Researcher: The target's surface shows an exposed phenylalanine, a greasy, aromatic patch on a helix with acidic residues close by. The target is an HTH cro/C1-type domain-containing protein from unclassified Elusimicrobiota, and the binder is a nanobody. The starting sequences are these.
Target: MNKYKTLKQHIREELKNPEFKKEFDKEDFFVRVAVQIANERQKQHLTQKELAKKLHTTQQVISRIEQGNQNVTIGLIERIAEVFGKRPTLKFN
Starting binder: QVQLVESGGGSAQPGGSLRLSCAVSGSIFRIIALGWFRQAPGKQRELVARITRRGGETNYADSVKGRFTISRDNGWNTVYLQSNSLKPEDSAVYYCNVYAYDREDLILRDYWGQGTQVTVSS

Structure prediction before any mutation:
Amino acid sequence: MNKYKTLKQHIREELKNPEFKKEFDKEDFFVRVAVQIANERQKQHLTQKELAKKLHTTQQVISRIEQGNQNVTIGLIERIAEVFGKRPTLKFN
Amino acid sequence: QVQLVESGGGSAQPGGSLRLSCAVSGSIFRIIALGWFRQAPGKQRELVARITRRGGETNYADSVKGRFTISRDNGWNTVYLQSNSLKPEDSAVYYCNVYAYDREDLILRDYWGQGTQVTVSS
Repeated sequence: MNKYKTLKQHIREELKNPEFKKEFDKEDFFVRVAVQIANERQKQHLTQKELAKKLHTTQQVISRIEQGNQNVTIGLIERIAEVFGKRPTLKFN
Repeated sequence: QVQLVESGGGSAQPGGSLRLSCAVSGSIFRIIALGWFRQAPGKQRELVARITRRGGETNYADSVKGRFTISRDNGWNTVYLQSNSLKPEDSAVYYCNVYAYDREDLILRDYWGQGTQVTVSS
């Protein structure tokens, strides 16, 4: 157990525990959604302020969404995707 | 650019205490976990303690359970290791480690500090 050289490696072993995995996967899902939104915004060369303007919201709301600190409704995801010119899809893996 | 700076190392007597700190700065998007590792001469680097962002769950090496406590500030800009009842075998270079998404490229990486020496006299 103490032979792991990084937190990544240690967490990978902890994920074999179903209780740890359940809590970790909740965090991972919210972060993955936030990262995808931030990635697409950056790819389209939009600032958070510019995205907020297109969505008729504030920069602070966009910041919280991209930090994974706010639940994003399916309706809001659709509006964000519309701004990006993309069609969102849901996959279960 | 992410930087981790450890402090609070030094010399201690057996049974003494040290409080290690690690200041986390730079372009972090989201921290997943914070931790402390240590490496004594001739030994492999080992996990001492880690704390997860979600739930604040802690995990400790068996050799430090009940003696060391990992904690962090409310903003997740600093992680601490309160090291009590120190023993000569606790002597090592202690490294701060952050597992986090980088703000600039949004890639999940381990980040490391330069280390701080803890020496417990025999």
That phenylalanine is the target's Phe24, and the binder's Ile32, in CDR1, packs against it. What is the status of the answers here?

Modeller: Every structure and every binding outcome discussed here is computed, not measured. The starting design is the first incumbent, and an edit is carried forward only if it is predicted to improve on the incumbent.

Researcher: The first trial is I32E/A33G, in CDR1. Ile32 packs on the target's Phe24, while Ala33 lightly touches its Leu7 and Ile11. Where does this variant stand relative to the incumbent in binding the target?

Modeller: Behind it, by prediction, so the incumbent stays. The variant has no reliable pose, so its new contacts can't be read. A likely reason is that Glu32 puts a charge where a greasy side chain met Phe24, but the A33G edit may share the blame.

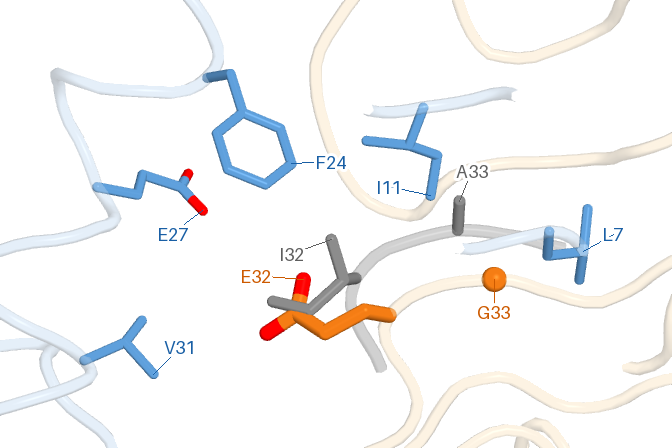
I32E/A33G in close-up, old side chains gray, new ones orange, and target residues including Leu7, Ile11 and Phe24 blue. Throughout, dashed lines are the polar contacts of just the one model drawn; the text goes by what most predictions agree on, which may be fewer bonds.

Researcher: Next is D110R, late in CDR3. Asp110 packs on the target's Thr6, and its side chain hydrogen-bonds to the backbone of Leu7 and Lys8. Does the edit damage binding?

Modeller: It does, and the predicted loss is large. The incumbent stays. No trustworthy pose shows what Arg110 touches. The swap reverses the charge beside a stretch of target that carries Lys5 and Lys8, so repulsion probably replaces attraction.

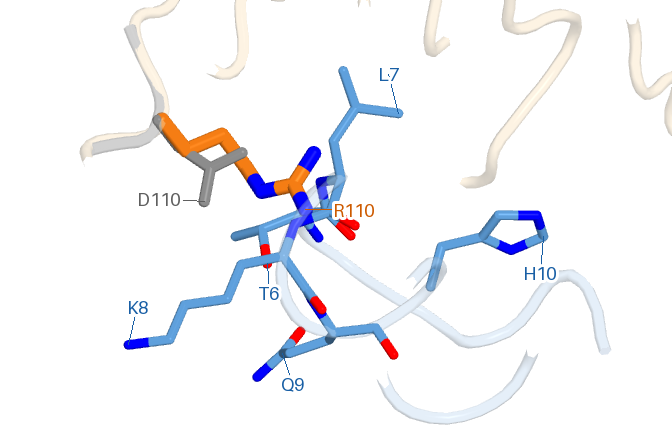
D110R laid onto the earlier design's pose, near the target's Thr6, Leu7 and Lys8.

Researcher: Take L106I/D110S, both in CDR3. Leu106 packs on the target's Val35, Ala38 and Asn39; Asp110 has the contacts just described. What happens to binding when the binder carries both?

Modeller: It probably deteriorates, so neither edit is kept. The pose is again too uncertain to read. Serine is shorter than aspartate and uncharged, which may weaken the hold on the Leu7 stretch, but this trial can't separate that from the reshaped side chain at 106.

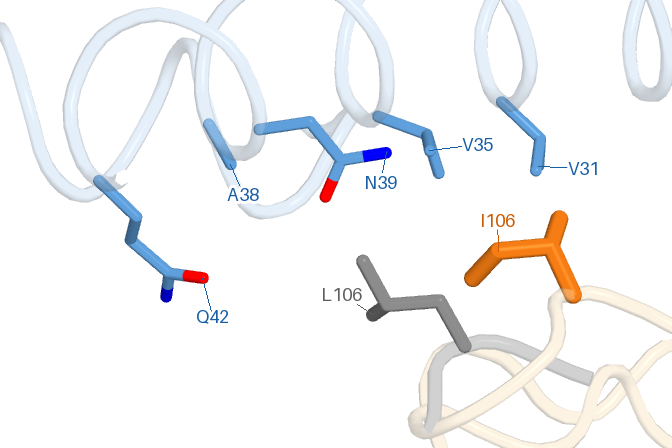
L106I in close-up, with the target's Val35, Ala38 and Asn39 among the residues drawn.

Researcher: Now R53Y/R103K. Arg53, in CDR2, grazes the target's Glu27, and Arg103, in CDR3, grazes Gln42. Is the variant better or worse than the incumbent at binding the target?

Modeller: Neither; predicted binding looks about equal, and the incumbent stays. Tyr53 makes no lasting contact, Lys103 still brushes Gln42, and the binder's Phe37 now packs on the target's His10. Both original contacts are slight, so there is probably little to lose.

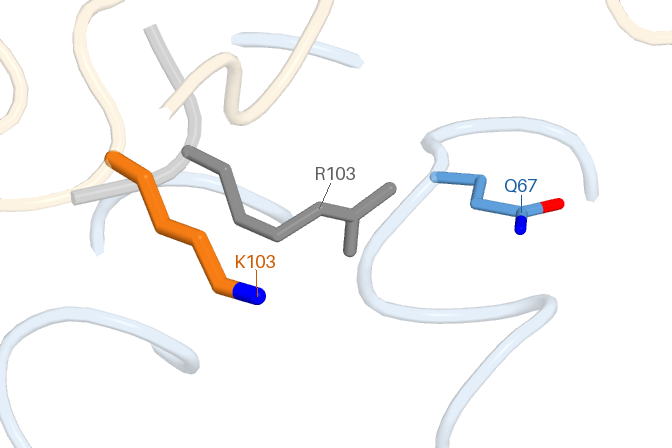
R103K in close-up, with the target's Gln67 drawn.

Researcher: Statement: R103Q would impair recognition of the target. True? Arg103 is again the residue that only grazes Gln42.

Modeller: Not true, by prediction; recognition stays steady, and the incumbent is unchanged. Gln103 makes no lasting contact. Elsewhere, the binder's Arg54 trades its salt bridge with the target's Glu27 for packing on Glu23. Position 103 seems to sit at the edge of the interface, where side-chain charge counts for little.

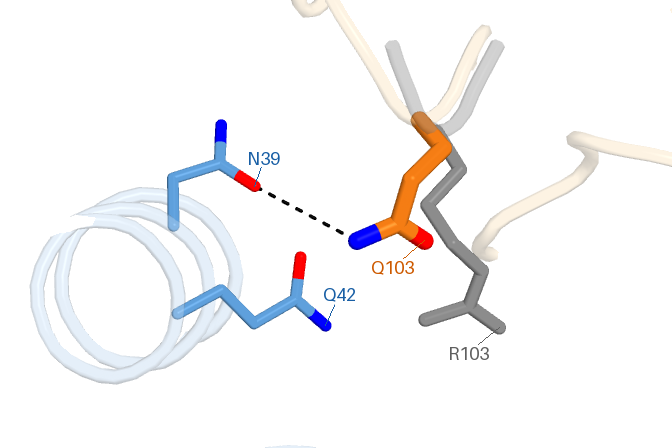
R103Q with the old binder laid onto the new pose, near the target's Asn39 and Gln42.

Researcher: Then N59D/D110M. Asn59, in CDR2, lightly touches the target's His10 and Glu14; Asp110 holds the Leu7 and Lys8 backbone. Where does this one stand relative to the incumbent?

Modeller: Far behind, by prediction, so the incumbent stays. No dependable pose is available. Methionine can't replace aspartate's negative charge, which fits the trouble seen with arginine and serine at 110. N59D may contribute too.

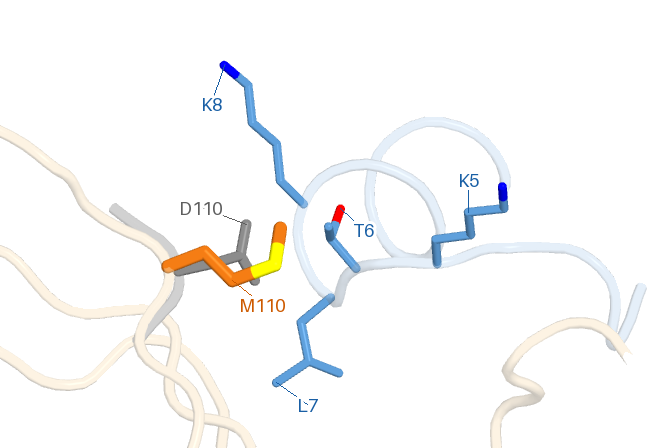
D110M laid onto the earlier design's pose, near the target's Lys5, Thr6, Leu7 and Lys8.

Researcher: Consider I31Q in CDR1. Ile31 has no lasting contact with the target. Does changing it damage binding?

Modeller: It doesn't; binding is predicted to improve, and I31Q joins the incumbent. Gln31 doesn't touch the target either. Leu106 gains packing on the target's Gln36, while Arg30 loses its salt bridge with Glu27. These contacts don't clearly explain the gain, though a polar side chain generally suits a position exposed to water.

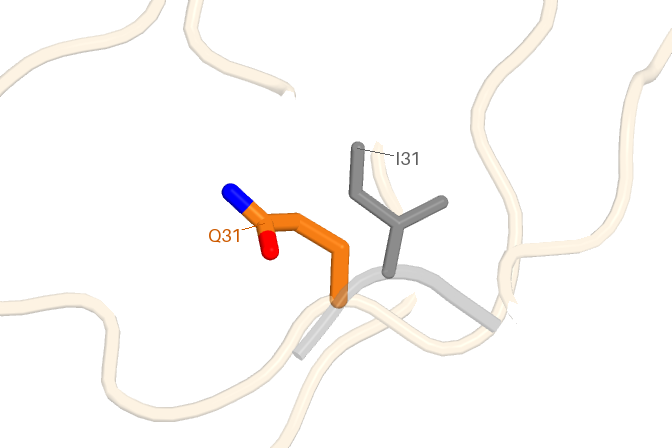
I31Q in close-up, with no target residue near enough to be drawn.

Researcher: With Gln31 in place, try F29L, also in CDR1. Phe29 now packs on the target's Ala34, Val35 and Ala38. What happens to binding?

Modeller: It probably improves, and F29L is carried forward. Leu29 itself has no lasting contact, but neighbouring Ile28 now packs on the target's Ala38, Asn39 and Gln42. Arg103 loses a backbone hydrogen bond to Asn39. Perhaps the smaller leucine makes room for Ile28.

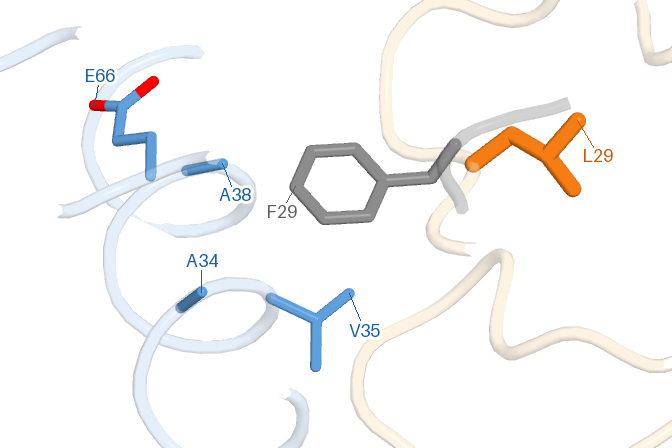
F29L in close-up, with the target's Ala34, Val35 and Ala38 among the residues drawn.

Researcher: On that incumbent comes N59S alone. Asn59 still brushes His10 and Glu14. Does the edit leave the binder better or worse?

Modeller: Neither; predicted binding is about equal, and the edit isn't adopted. Ser59 keeps a light touch on His10 only. Serine is small and polar like asparagine, and the contact is marginal to begin with.

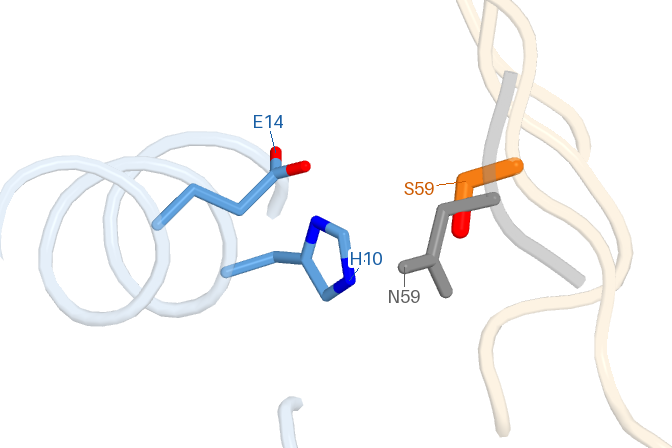
N59S in close-up, with the target's His10 and Glu14.

Researcher: Statement: N97W/L108H, in CDR3, would impair recognition of the target. True? Asn97 packs on the target's Leu7 and its side chain hydrogen-bonds to that residue's backbone; Leu108 lightly touches Phe24 and Asp28.

Modeller: True, by prediction, and the impairment is large. The incumbent stays. The pose is too unsure to show new contacts. Tryptophan is much bulkier than asparagine and may not fit against Leu7, but L108H isn't ruled out as a cause.

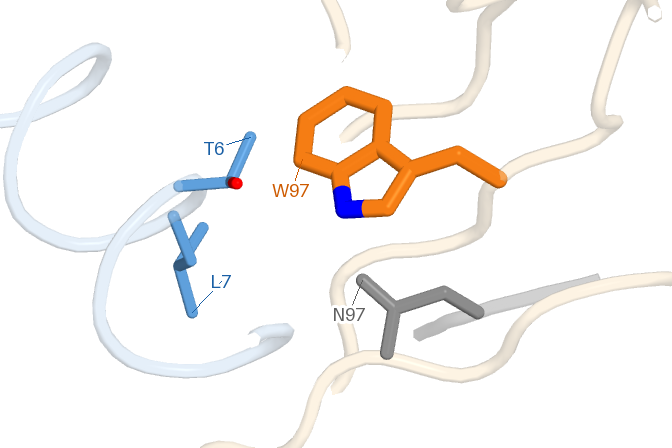
N97W in close-up, with the target's Thr6 and Leu7.

Researcher: Now R54G/N59S, both in CDR2. Arg54 packs on the target's Glu27 and forms a salt bridge with it; Asn59 has its light touches on His10 and Glu14. Where does the pair stand relative to the incumbent?

Modeller: Ahead, by prediction, so both edits are carried forward. Gly54 only skims Glu23, Phe24 and Glu27, and Ser59 skims Glu14. The binder's Arg45 and Trp112 gain packing on the target's Tyr4, while Arg53 loses a salt bridge with Glu27. N59S alone is level, so R54G probably matters more, by itself or through the pairing. Why losing a salt bridge should help isn't evident from the contacts.

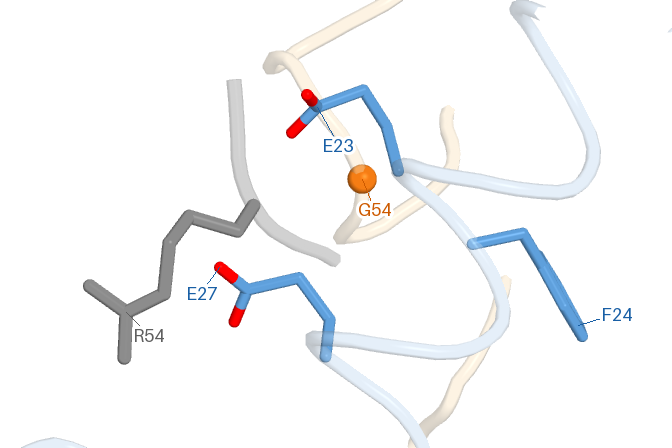
R54G with the old binder laid onto the new pose, near the target's Glu23, Phe24 and Glu27.

Researcher: Next is L106G. In this incumbent, Leu106 packs on the target's Arg32, Val35 and Gln36. Does the edit damage binding?

Modeller: It does, with a large predicted loss, and the incumbent stays. Gly106 merely grazes Val35. Arg30 regains a salt bridge with Glu27 but gives up Val35 and the Glu66 backbone. Glycine has no side chain to cover the greasy patch, which probably accounts for the loss, since this edit stands alone.

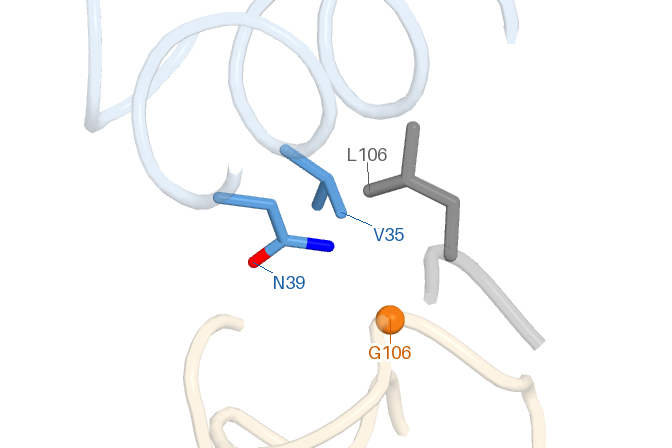
L106G with the old binder laid onto the new pose, near the target's Val35 and Asn39.

Researcher: What happens to binding with S27F, at the start of CDR1? Ser27 just brushes the target's Gln42.

Modeller: It probably stays level, so the incumbent is unchanged. Phe27 also just brushes Gln42, and Trp112 loses its packing on Tyr4. The larger aromatic ring seems to find no greasy partner there.

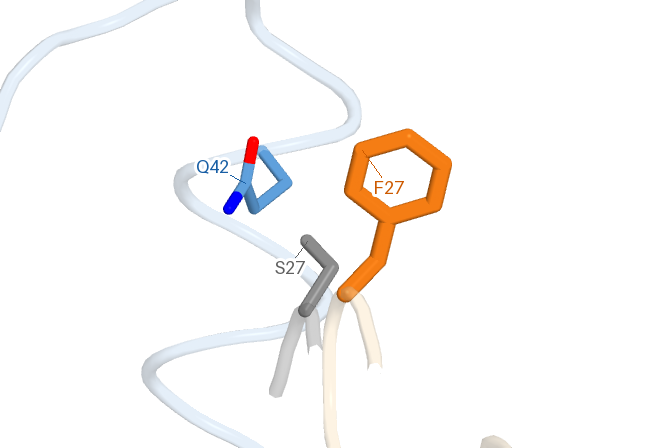
S27F in close-up, with the target's Gln42.

Researcher: Q31I/I32N undoes the earlier change at 31 and alters its neighbour. Gln31 touches nothing lasting; Ile32 packs on the target's Phe24, Asp28 and Val31. Is the result better or worse than the incumbent?

Modeller: Much worse, by prediction, and neither edit is kept. Asn32 retains Phe24 but loses Asp28 and Val31, and the salt bridge between the binder's Glu104 and the target's Lys43 disappears. A polar side chain probably suits this greasy patch poorly, though Q31I may add to the loss.

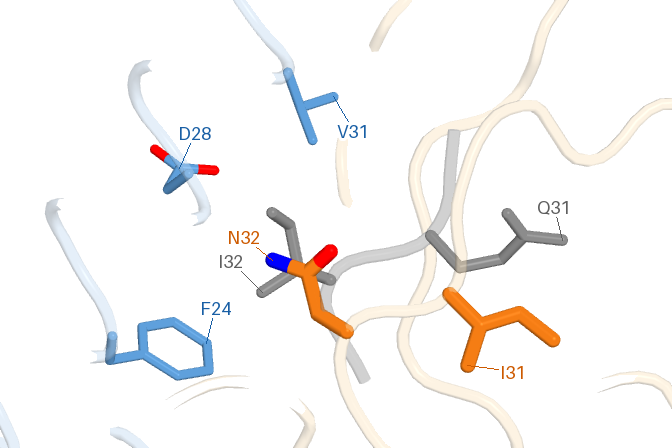
Q31I/I32N in close-up, with the target's Phe24, Asp28 and Val31.

Researcher: Statement: E104W, in CDR3, would impair recognition of the target. True? Glu104 packs on and hydrogen-bonds to the target's Asn39, and forms a salt bridge with Lys43.

Modeller: Not true, by prediction; recognition stays steady, and the incumbent keeps Glu104. Trp104 still packs on Asn39 without the salt bridge. Arg53 gains a hydrogen bond to Asn69, while Arg45 and Trp112 leave Tyr4. Tryptophan's broad surface may make up for the lost charge pairing.

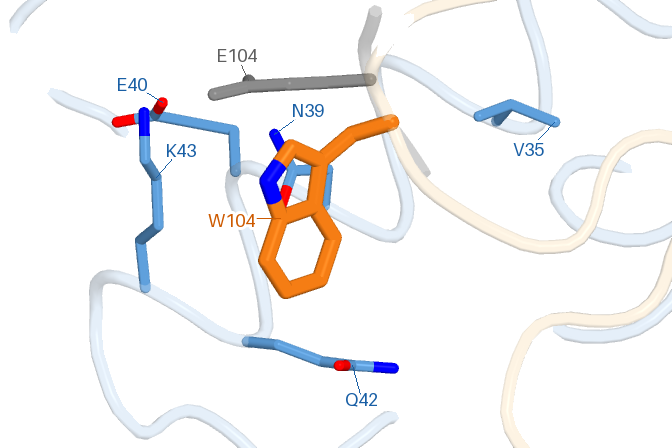
E104W in close-up, with the target's Asn39 and Lys43 among the residues drawn.

Researcher: I32E/G54R brings back arginine at 54. Ile32 packs on Phe24, Asp28 and Val31; Gly54 skims Glu23, Phe24 and Glu27. Where does it stand relative to the incumbent?

Modeller: Far behind, by prediction, so the incumbent stays. Arg54 packs on Phe24, Glu27 and Val31 and pairs with Asp28, yet Glu32 only grazes Val31. A negative charge near Glu27 and Asp28 is probably unwelcome, but G54R can't be cleared.

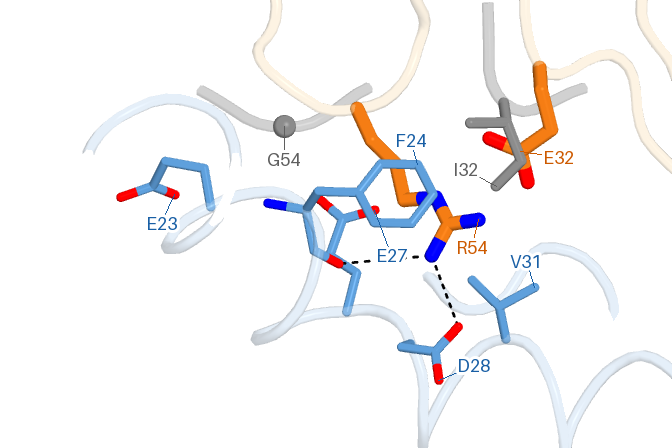
I32E/G54R in close-up, with the target's Phe24, Glu27, Asp28 and Val31 among the residues drawn.

Researcher: Then A33R/L106F. Ala33 lightly touches Leu7 and Ile11; Leu106 packs on Arg32, Val35 and Gln36. Does the pair damage binding?

Modeller: It does, and heavily, by prediction. The incumbent stays. There is no reliable pose to read. Arginine is large and charged where a small alanine sits near greasy residues, a plausible cause, but the bulkier Phe106 may be equally at fault.

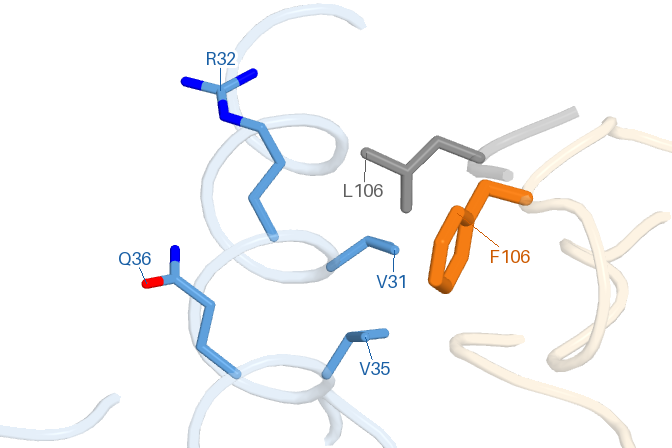
L106F in close-up, with the target's Arg32, Val35 and Gln36 among the residues drawn.

Researcher: Which design is the overall best, then?

Modeller: The incumbent from the R54G/N59S trial, which carries F29L, I31Q, R54G and N59S. It is predicted to bind far better than the starting design, with moderate confidence in its interface.
Final binder: QVQLVESGGGSAQPGGSLRLSCAVSGSILRQIALGWFRQAPGKQRELVARITRGGGETSYADSVKGRFTISRDNGWNTVYLQSNSLKPEDSAVYYCNVYAYDREDLILRDYWGQGTQVTVSS

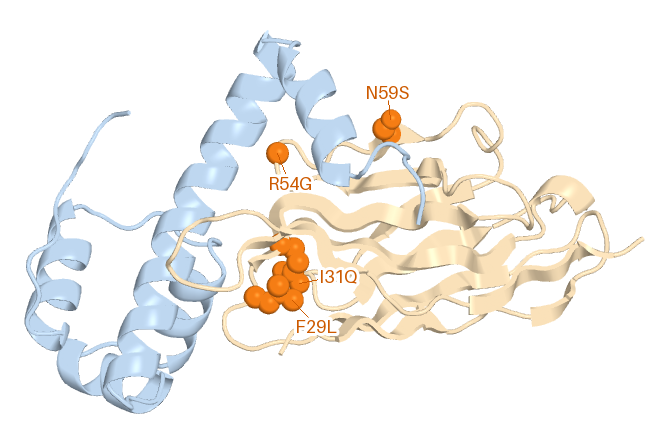
The whole final complex, target pale blue and binder pale orange, with side chains changed from the start as orange spheres.

Researcher: What does this target want from a binder?

Modeller: The predictions favor a greasy side chain at 32, facing Phe24 and Val31; every trial with glutamate or asparagine there loses, though always alongside another edit. They favor leucine at 106 against Val35: glycine alone costs a lot, while isoleucine and phenylalanine fail only in company. Aspartate is favored at 110, where arginine alone does great harm and serine and methionine lose in pairs, although the final pose no longer lists its contacts. Asn97 and a small residue at 33 look worth keeping, on less certain evidence.

Around these, Arg50 pairs with the target's Glu14, Tyr99 packs on Leu7 and Ile11, and Tyr101 reaches Asp28 and Arg32; none of the three is tested. Positions 27, 59, 103 and 104 tolerate the single changes tried. Glutamine at 31 and leucine at 29 are favored without touching the target themselves, and glycine at 54 probably is too. What to avoid is a charged or polar side chain against the greasy patch, a positive charge at 110, and the assumption that every added salt bridge helps.